# Fitting a nanobody to a MarR family regulator

The surface this nanobody covers is mostly helical, a stretch of greasy and aromatic side chains bordered by charged residues and short loops. It belongs to the target, a DNA-binding MarR family transcriptional regulator from Pseudomonadota. All structures and outcomes here are computed predictions, unverified by experiment.

Target sequence: MTSTSTFPTVLRELLRTHQAFLAYAATHVHTLDLTLPQYDIIITLGDTPGMTFKKLGEKTLITKGTLTGVISRLEDKGLVQRVASETDGRSQIVRLTATGEALYERTFPEHLVFINRIFNDYSPEDVENLESALLRLHETVTTLRSNGSGKLADETDE

Starting nanobody: QVQLVESGGGLVQAGGTLKLSCAASGSISRLNFLAWYRQAPGKQRELVASILNDGSISYADSVKGRFTISKDNAENTLYLRMNSLKPEDTAVYYCKALRFSYGDLEAYWGQGTQVTVSS

The two are predicted to dock like this:
Amino acid sequence: MTSTSTFPTVLRELLRTHQAFLAYAATHVHTLDLTLPQYDIIITLGDTPGMTFKKLGEKTLITKGTLTGVISRLEDKGLVQRVASETDGRSQIVRLTATGEALYERTFPEHLVFINRIFNDYSPEDVENLESALLRLHETVTTLRSNGSGKLADETDE
Amino acid sequence: QVQLVESGGGLVQAGGTLKLSCAASGSISRLNFLAWYRQAPGKQRELVASILNDGSISYADSVKGRFTISKDNAENTLYLRMNSLKPEDTAVYYCKALRFSYGDLEAYWGQGTQVTVSS
């Protein structure tokens, strides 16, 4: 049985779906007077004692080149703060302020409802099958990148 | 960061009832997806039932009408009540939670609890 020529179609739909999802999520976030990167930091910090810039970069979709600027704008809004690390006084921890925590607690369940509408017509099995396929693809790409291209770009950005 | 611990499994005769619990170490009201999965020996793990943050509930066809998923936000606990149990329900049952963030896949799994249904 010959394979189909579905490769370009799959990559096209992956990229288009990513862009469409981010645009959809941003519509709710913009009603909060926030940008999606700003909200990404808020929800990533929610229910945590805070984390370093490095860990925030690993846990958000924000590029390292823009992370400091996004955090500074959130500081200006009074939603996050920087504090010295308990274990290393030279490194800084970013955490939500009381105002940022209140915003997170008030808005995150509503945001989850907004995002969940994407899957209203999906069964739990449909969602799990999609997740499994995407995870497998992500692992394949990540493995090929590590095996074939040497060091990751992250080491050169330090 | 969320820990999940299942309990309530055991040996039961066909037609019997069990109630599984999954205790979470943190607030479940801010988790996007809560679910029960099961895995029988030699088979792939399969979704049994799920509940979304908005209260939407779904079941696998094989358990509809027999199983009931529920949660208690105040106690941070997910439940699965299993009625009319059949030998084919024999499996390790796992609790799963998903904490949504845009840049990180945070799926949390419990250790599993064995359910054995004898003829």

Numbering runs sequentially along each chain, with no antibody scheme. Each round makes swaps in the current lead, the best binder so far, and is judged against it.

## CDR1 and CDR3 across the helices

Round 1 pairs R30K with G103N, and predicted binding improves. In CDR1, lysine keeps arginine's salt bridge to target D47 and adds one to E105. In CDR3, asparagine replaces a glycine that hardly reached the target, hydrogen bonding to the E58 backbone and resting against K59, T60 and L61. Either swap could outweigh the loss of binder D104's salt bridge to target K59. Both carry forward.

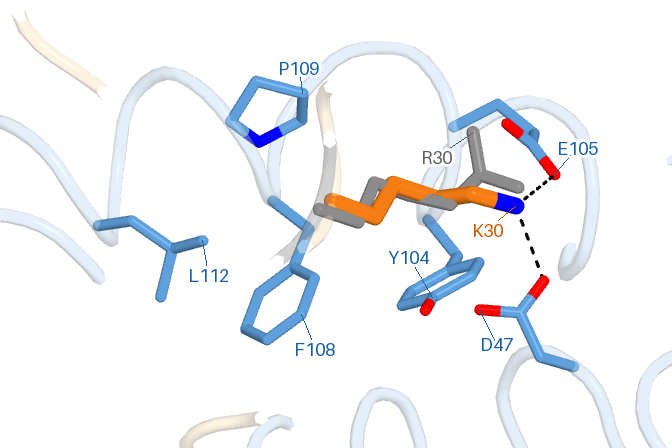
R30K beside target D47, Y104, E105 and F108, with the old side chain gray, the new one orange and target residues blue. In every panel, a dashed line is a polar contact in that particular model; the description keeps to bonds found in a majority of the models.

Round 2 tries L31Y, R99Q and S101D, and the computed result is a large loss. No reliable pose emerges, so the cause is uncertain. Binder R99 had hydrogen bonded to target Y104 and the backbone of I43 and G46, which a shorter, neutral glutamine may struggle to match.

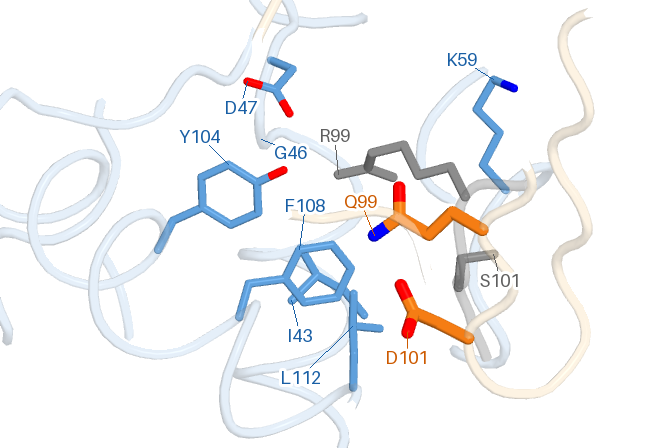
R99Q and S101D laid onto the earlier pose, near target I43, G46, D47 and K59.

Round 3's variant, with K30N, Y102L and N103F, is modelled as a far weaker binder and cannot be placed with confidence. The swaps remove the charge that paired with target D47 and E105, the hydroxyl that reached H111 and the amide that met E58. Any of these could matter.

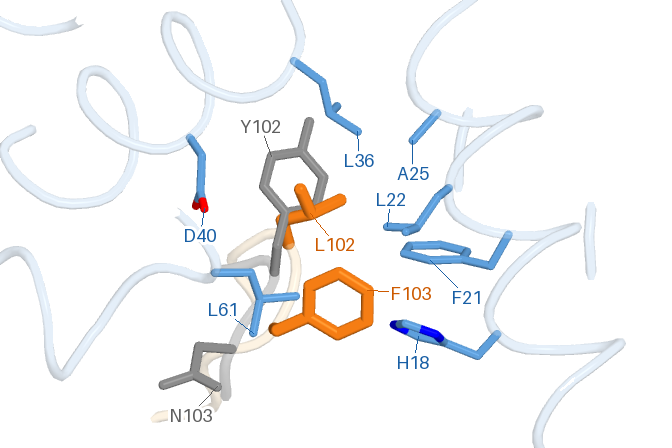
Y102L and N103F with target F21, L36, D40 and L61.

In round 4, the L52F and R99Y variant loses much of its predicted affinity. Phenylalanine finds target L112, and tyrosine still hydrogen bonds to the backbone around I43. However, arginine's bond to target Y104 disappears, as does binder K30's salt bridge to D47. A rigid ring may fit this polar corner poorly.

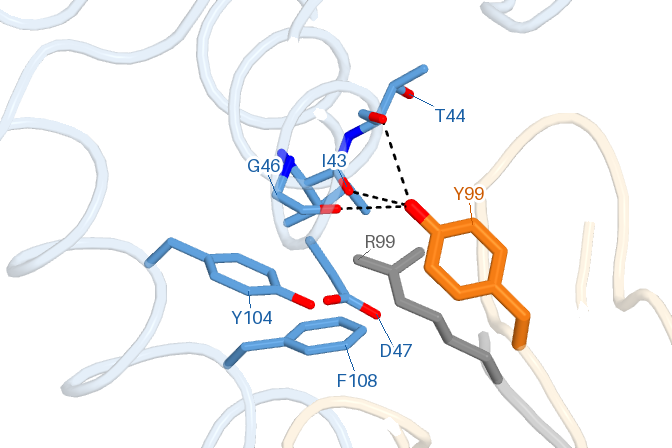
R99Y among target I43, T44, G46, D47 and Y104.

Here's what F100E and N103D do in round 5: they sharply lower expected affinity, leaving no trustworthy pose. Binder F100 had nestled among target F21, I43, F108, L112 and I115. Burying a carboxylate there would probably be costly, since it must shed water without gaining a charged partner.

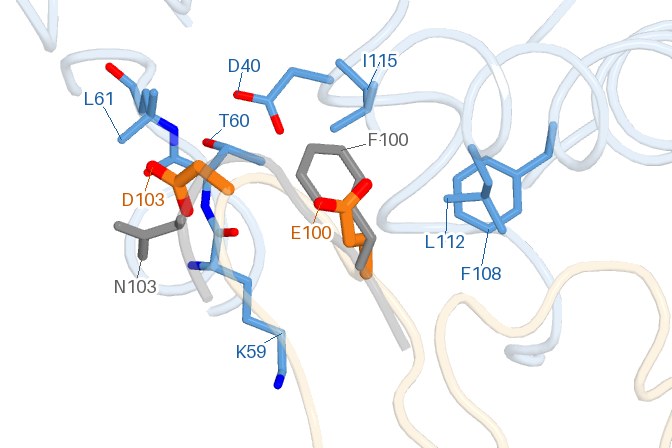
F100E and N103D laid onto the earlier pose, near target K59, L61, F108 and L112.

With K30R and N103E in round 6, predicted binding suffers badly. Arginine keeps the salt bridge to target D47 but loses the one to E105. Glutamate still lies along target K59 to L61, without asparagine's bond to the E58 backbone. A carboxylate cannot donate a hydrogen bond, which may be part of the trouble.

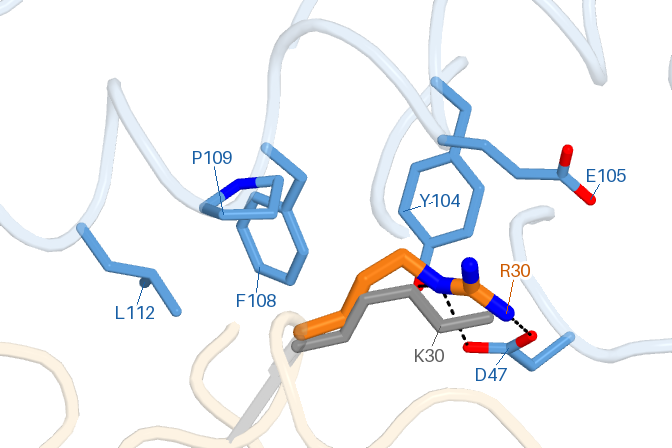
K30R beside target D47, Y104, E105 and P109.

Round 7 combines N53V, F100P and Y102F for a large computed loss, with no dependable pose. Proline removes the ring that met target F21 and L112 and constrains the loop's backbone, while phenylalanine lacks the hydroxyl that bonded to target H111. Their effects cannot be separated from each other or from valine's.

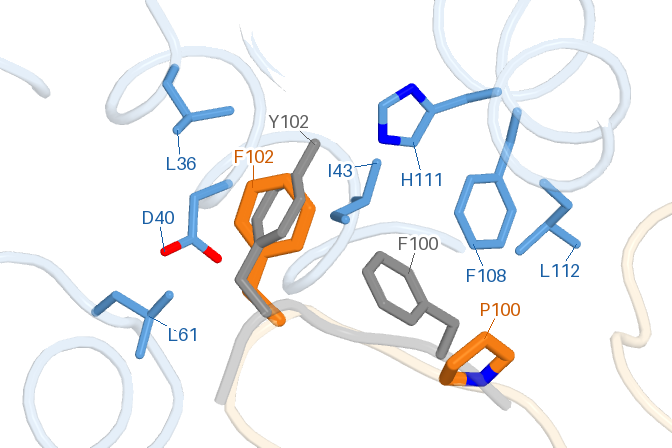
Y102F and F100P with target L36, I43, F108 and H111.

## CDR2 and target N116

Round 8's L52T and D54H variant looks about as strong as the current lead in the model. Leucine only grazed target N116, and threonine makes no lasting contact. Histidine leans on N116 where aspartate hydrogen bonded to it, suggesting that this bond is dispensable. Neither swap is kept.

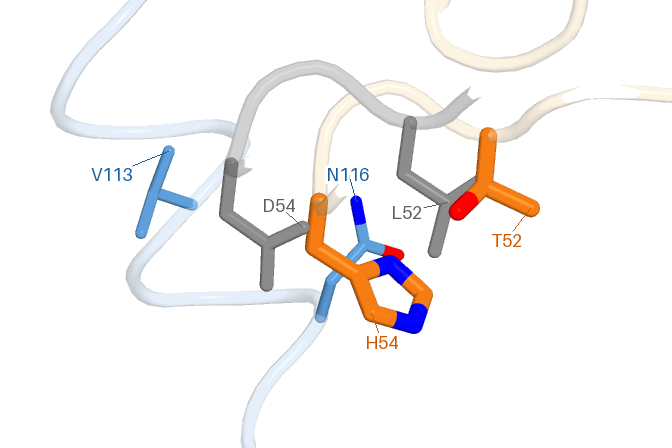
D54H and L52T near target V113 and N116.

In round 9, the D54I and S101N variant roughly keeps its predicted affinity. Isoleucine rests against target N116, and binder N53 takes over the hydrogen bond while leaving target L112. Position 101 still only brushes the target. The rearrangement appears to be an even trade, and the current lead stays.

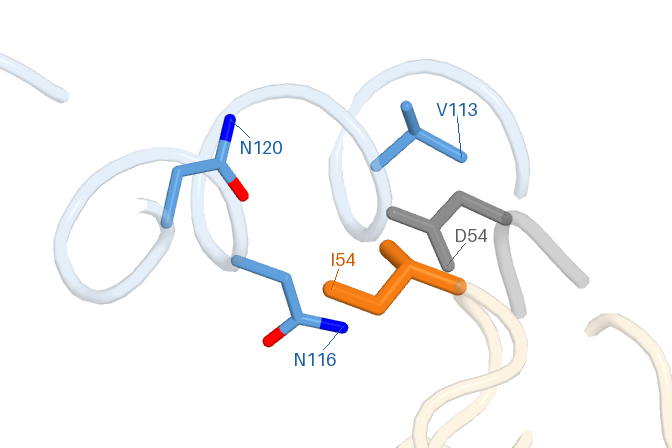
D54I near target V113, N116 and N120.

## Around target D47 and Y104

Round 10 brings S29N and K30H, which raise predicted affinity. Histidine exchanges lysine's salt bridges for hydrogen bonds to target D47, Y104 and E105, and its ring lies against Y104, F108 and P109. Position 29 stays at the fringe, so histidine is the likelier contributor, perhaps because a compact polar ring suits a patch that is both acidic and aromatic. Both swaps join the current lead.

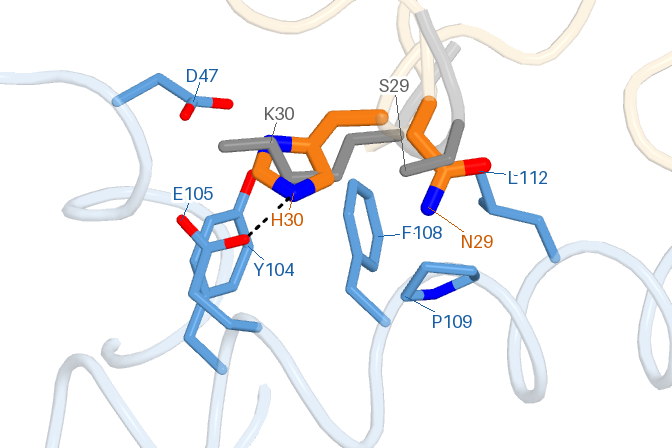
K30H and S29N with target D47, Y104, E105, F108 and P109.

With N53R and R99V in round 11, modelled binding falls steeply. Position 53 leaves target L112 and N116 for P109. Valine, short and nonpolar, holds none of R99's links to target I43, G46, D47 and Y104. Losing that network is a plausible cause, though N53R may contribute.

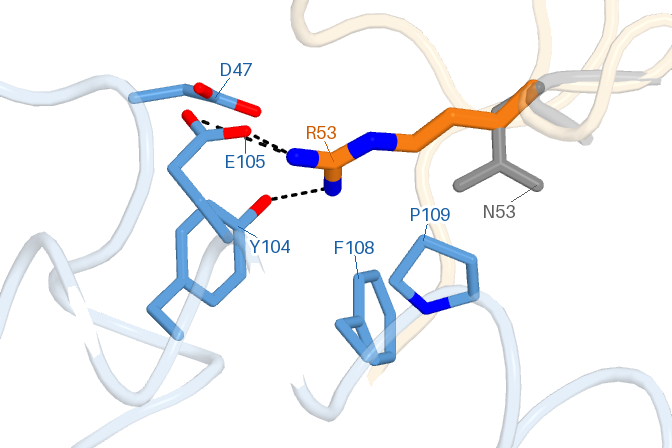
N53R, with the old binder laid onto the new pose, near target E105, F108 and P109.

## The target's K59 loop and neighboring helices

Round 12 introduces N53I, S101K and N103S, and the computed result is a gain. Isoleucine gives up a hydrogen bond to target N116 and settles on L112 and V113, a natural hydrophobic match. Lysine reaches target T44, though it sits near the similarly charged K59. Serine moves position 103's backbone hydrogen bond from target E58 to K59. No single swap can take the credit, and all three carry forward.

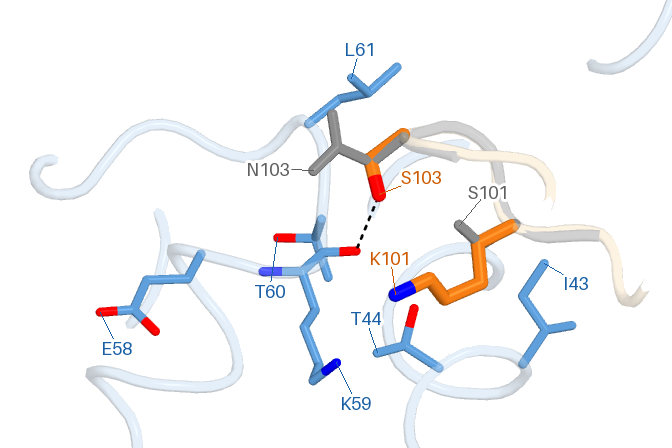
N103S and S101K beside target T44, E58, K59 and T60.

Round 13's variant, carrying I53A, F100Y and S103T, is modelled as a much weaker binder. Alanine loses target V113, while threonine preserves the bond to the K59 backbone. Tyrosine only skims target F108 and L112, where phenylalanine sat against F21, I43 and L112. Even an added hydroxyl may be unwelcome on this greasy patch.

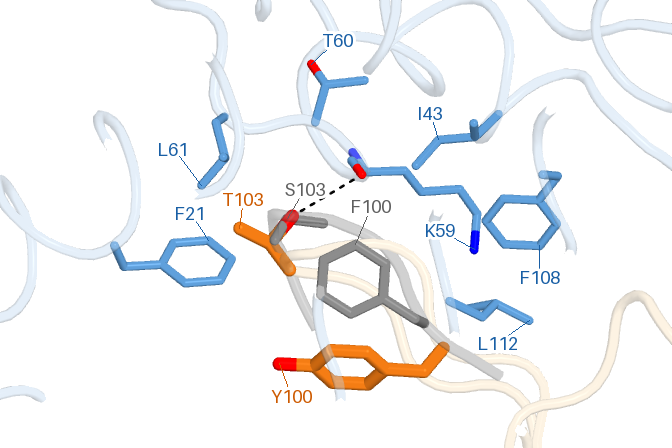
F100Y and S103T with target F21, I43, K59 and L112.

In round 14, the R99H and F100G variant loses a great deal of predicted affinity, and its placement is unresolved. Histidine lacks arginine's reach toward target G46 and D47, and glycine offers no side chain to F21, I43 or L112. Neighboring polar and hydrophobic anchors probably fail together.

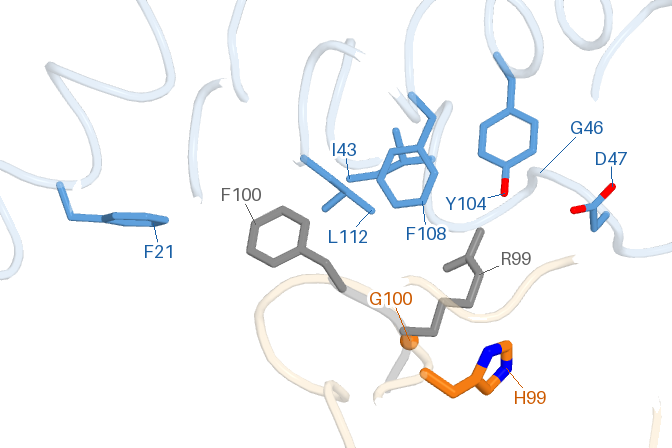
R99H and F100G with target F21, I43, D47 and Y104.

Round 15 tests K101L and S103N, which leave expected affinity about unchanged. Leucine removes the positive charge near target K59 and touches I43 as well as T44. Asparagine bonds to the backbone of target E58 and T60 instead of K59. This region seems to accept either combination, and the current lead is retained.

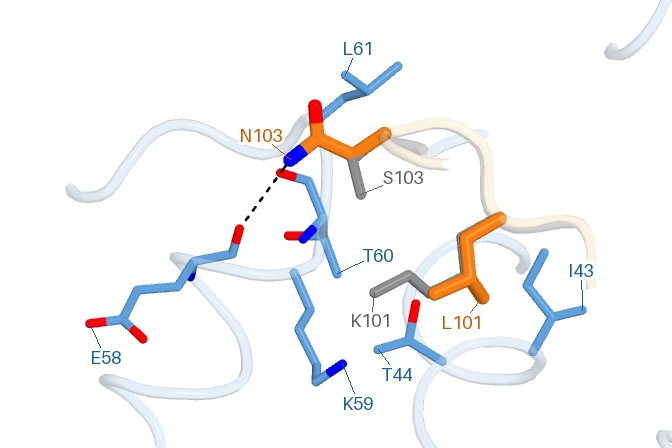
S103N and K101L beside target I43, T44, E58 and T60.

## Along the helix from target Y104 to N116

With H30Y and S103T in round 16, predicted binding suffers heavily. Tyrosine covers histidine's patch but drops its hydrogen bonds to target D47 and Y104. Threonine keeps the bond to the target's K59 backbone, while binder K101 slips off target T44. Broader packing apparently fails to repay these losses, though neither swap is tested alone.

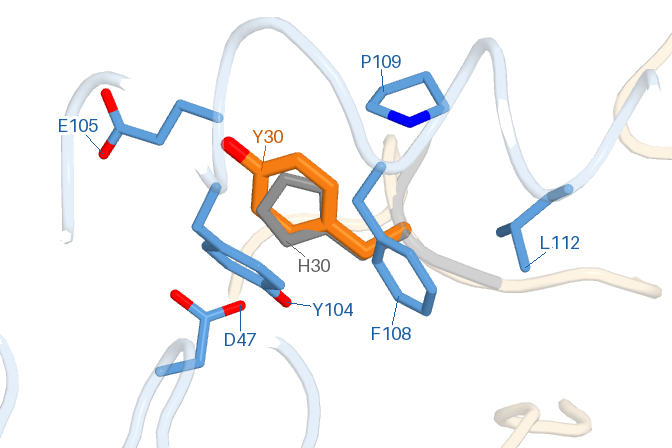
H30Y against target D47, Y104, E105, F108 and P109.

Round 17 makes the swaps L31F, N32G and Y102E, for a large computed loss. Position 31 remains marginal, and glycine loosens position 32's contact with target L112. Glutamate still hydrogen bonds to target H111 but abandons tyrosine's contacts with A25, L36, Y39, D40, I43 and L61. This suggests that the ring matters beyond holding a hydroxyl in place.

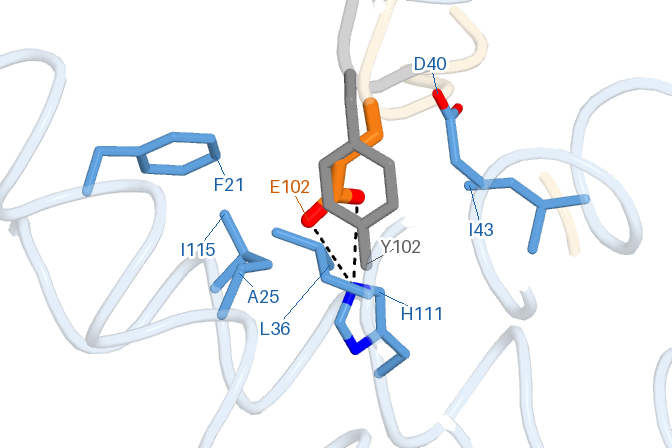
Y102E among target A25, L36, D40, I43 and H111.

Round 18's N29L and H30N variant is modelled as a weaker binder. Leucine gains contact with target P109. Asparagine preserves histidine's hydrogen bonds to target D47 and Y104, but its packing shrinks to F108, and CDR2 loses its hold on target V113 and N116. Hydrogen bonds alone may not be enough at position 30.

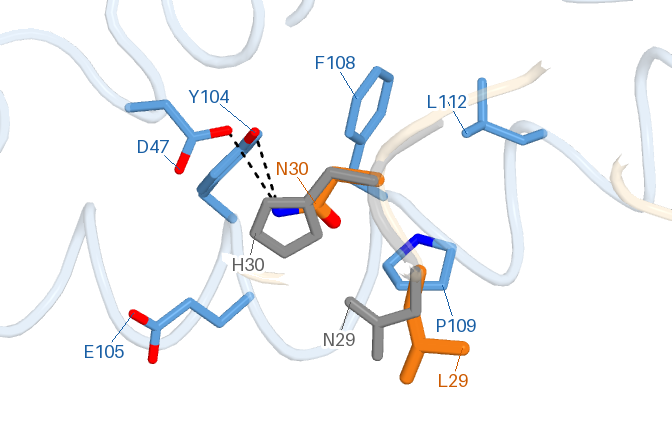
H30N and N29L with target D47, Y104, F108 and P109.

## The whole interface

The best design is the lead from round 12, predicted to bind far better than the start. It differs from the starting nanobody by S29N, R30H, N53I, S101K and G103S.

Final nanobody: QVQLVESGGGLVQAGGTLKLSCAASGSINHLNFLAWYRQAPGKQRELVASILIDGSISYADSVKGRFTISKDNAENTLYLRMNSLKPEDTAVYYCKALRFKYSDLEAYWGQGTQVTVSS

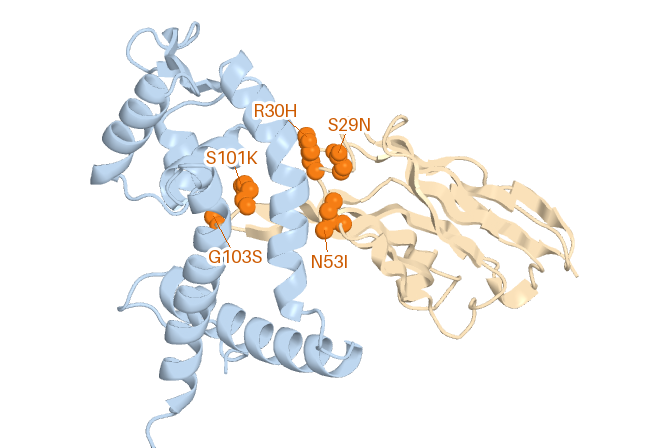
The final complex, with the target pale blue, the binder pale orange and side chains that differ from the start as orange spheres.

The predictions favor a CDR3 built on R99, F100 and Y102. Arginine supplies a long, charged hydrogen bond donor for target D47, Y104 and the nearby backbone. Phenylalanine puts a nonpolar ring on target F21, I43 and L112, and tyrosine combines broad packing with a bond to target H111. Every variant that replaces one of them fares far worse, although always alongside other swaps.

Around that core, the predictions favor histidine at binder position 30, where it both packs and hydrogen bonds, and a small neutral donor such as serine or asparagine at 103. Isoleucine at 53 suits target L112 and V113, while binder positions 54 and 101 look more forgiving. The changes to avoid are acids at 100, 102 or 103, tyrosine at 30 or 100, and anything that gives up arginine's reach and charge at 99.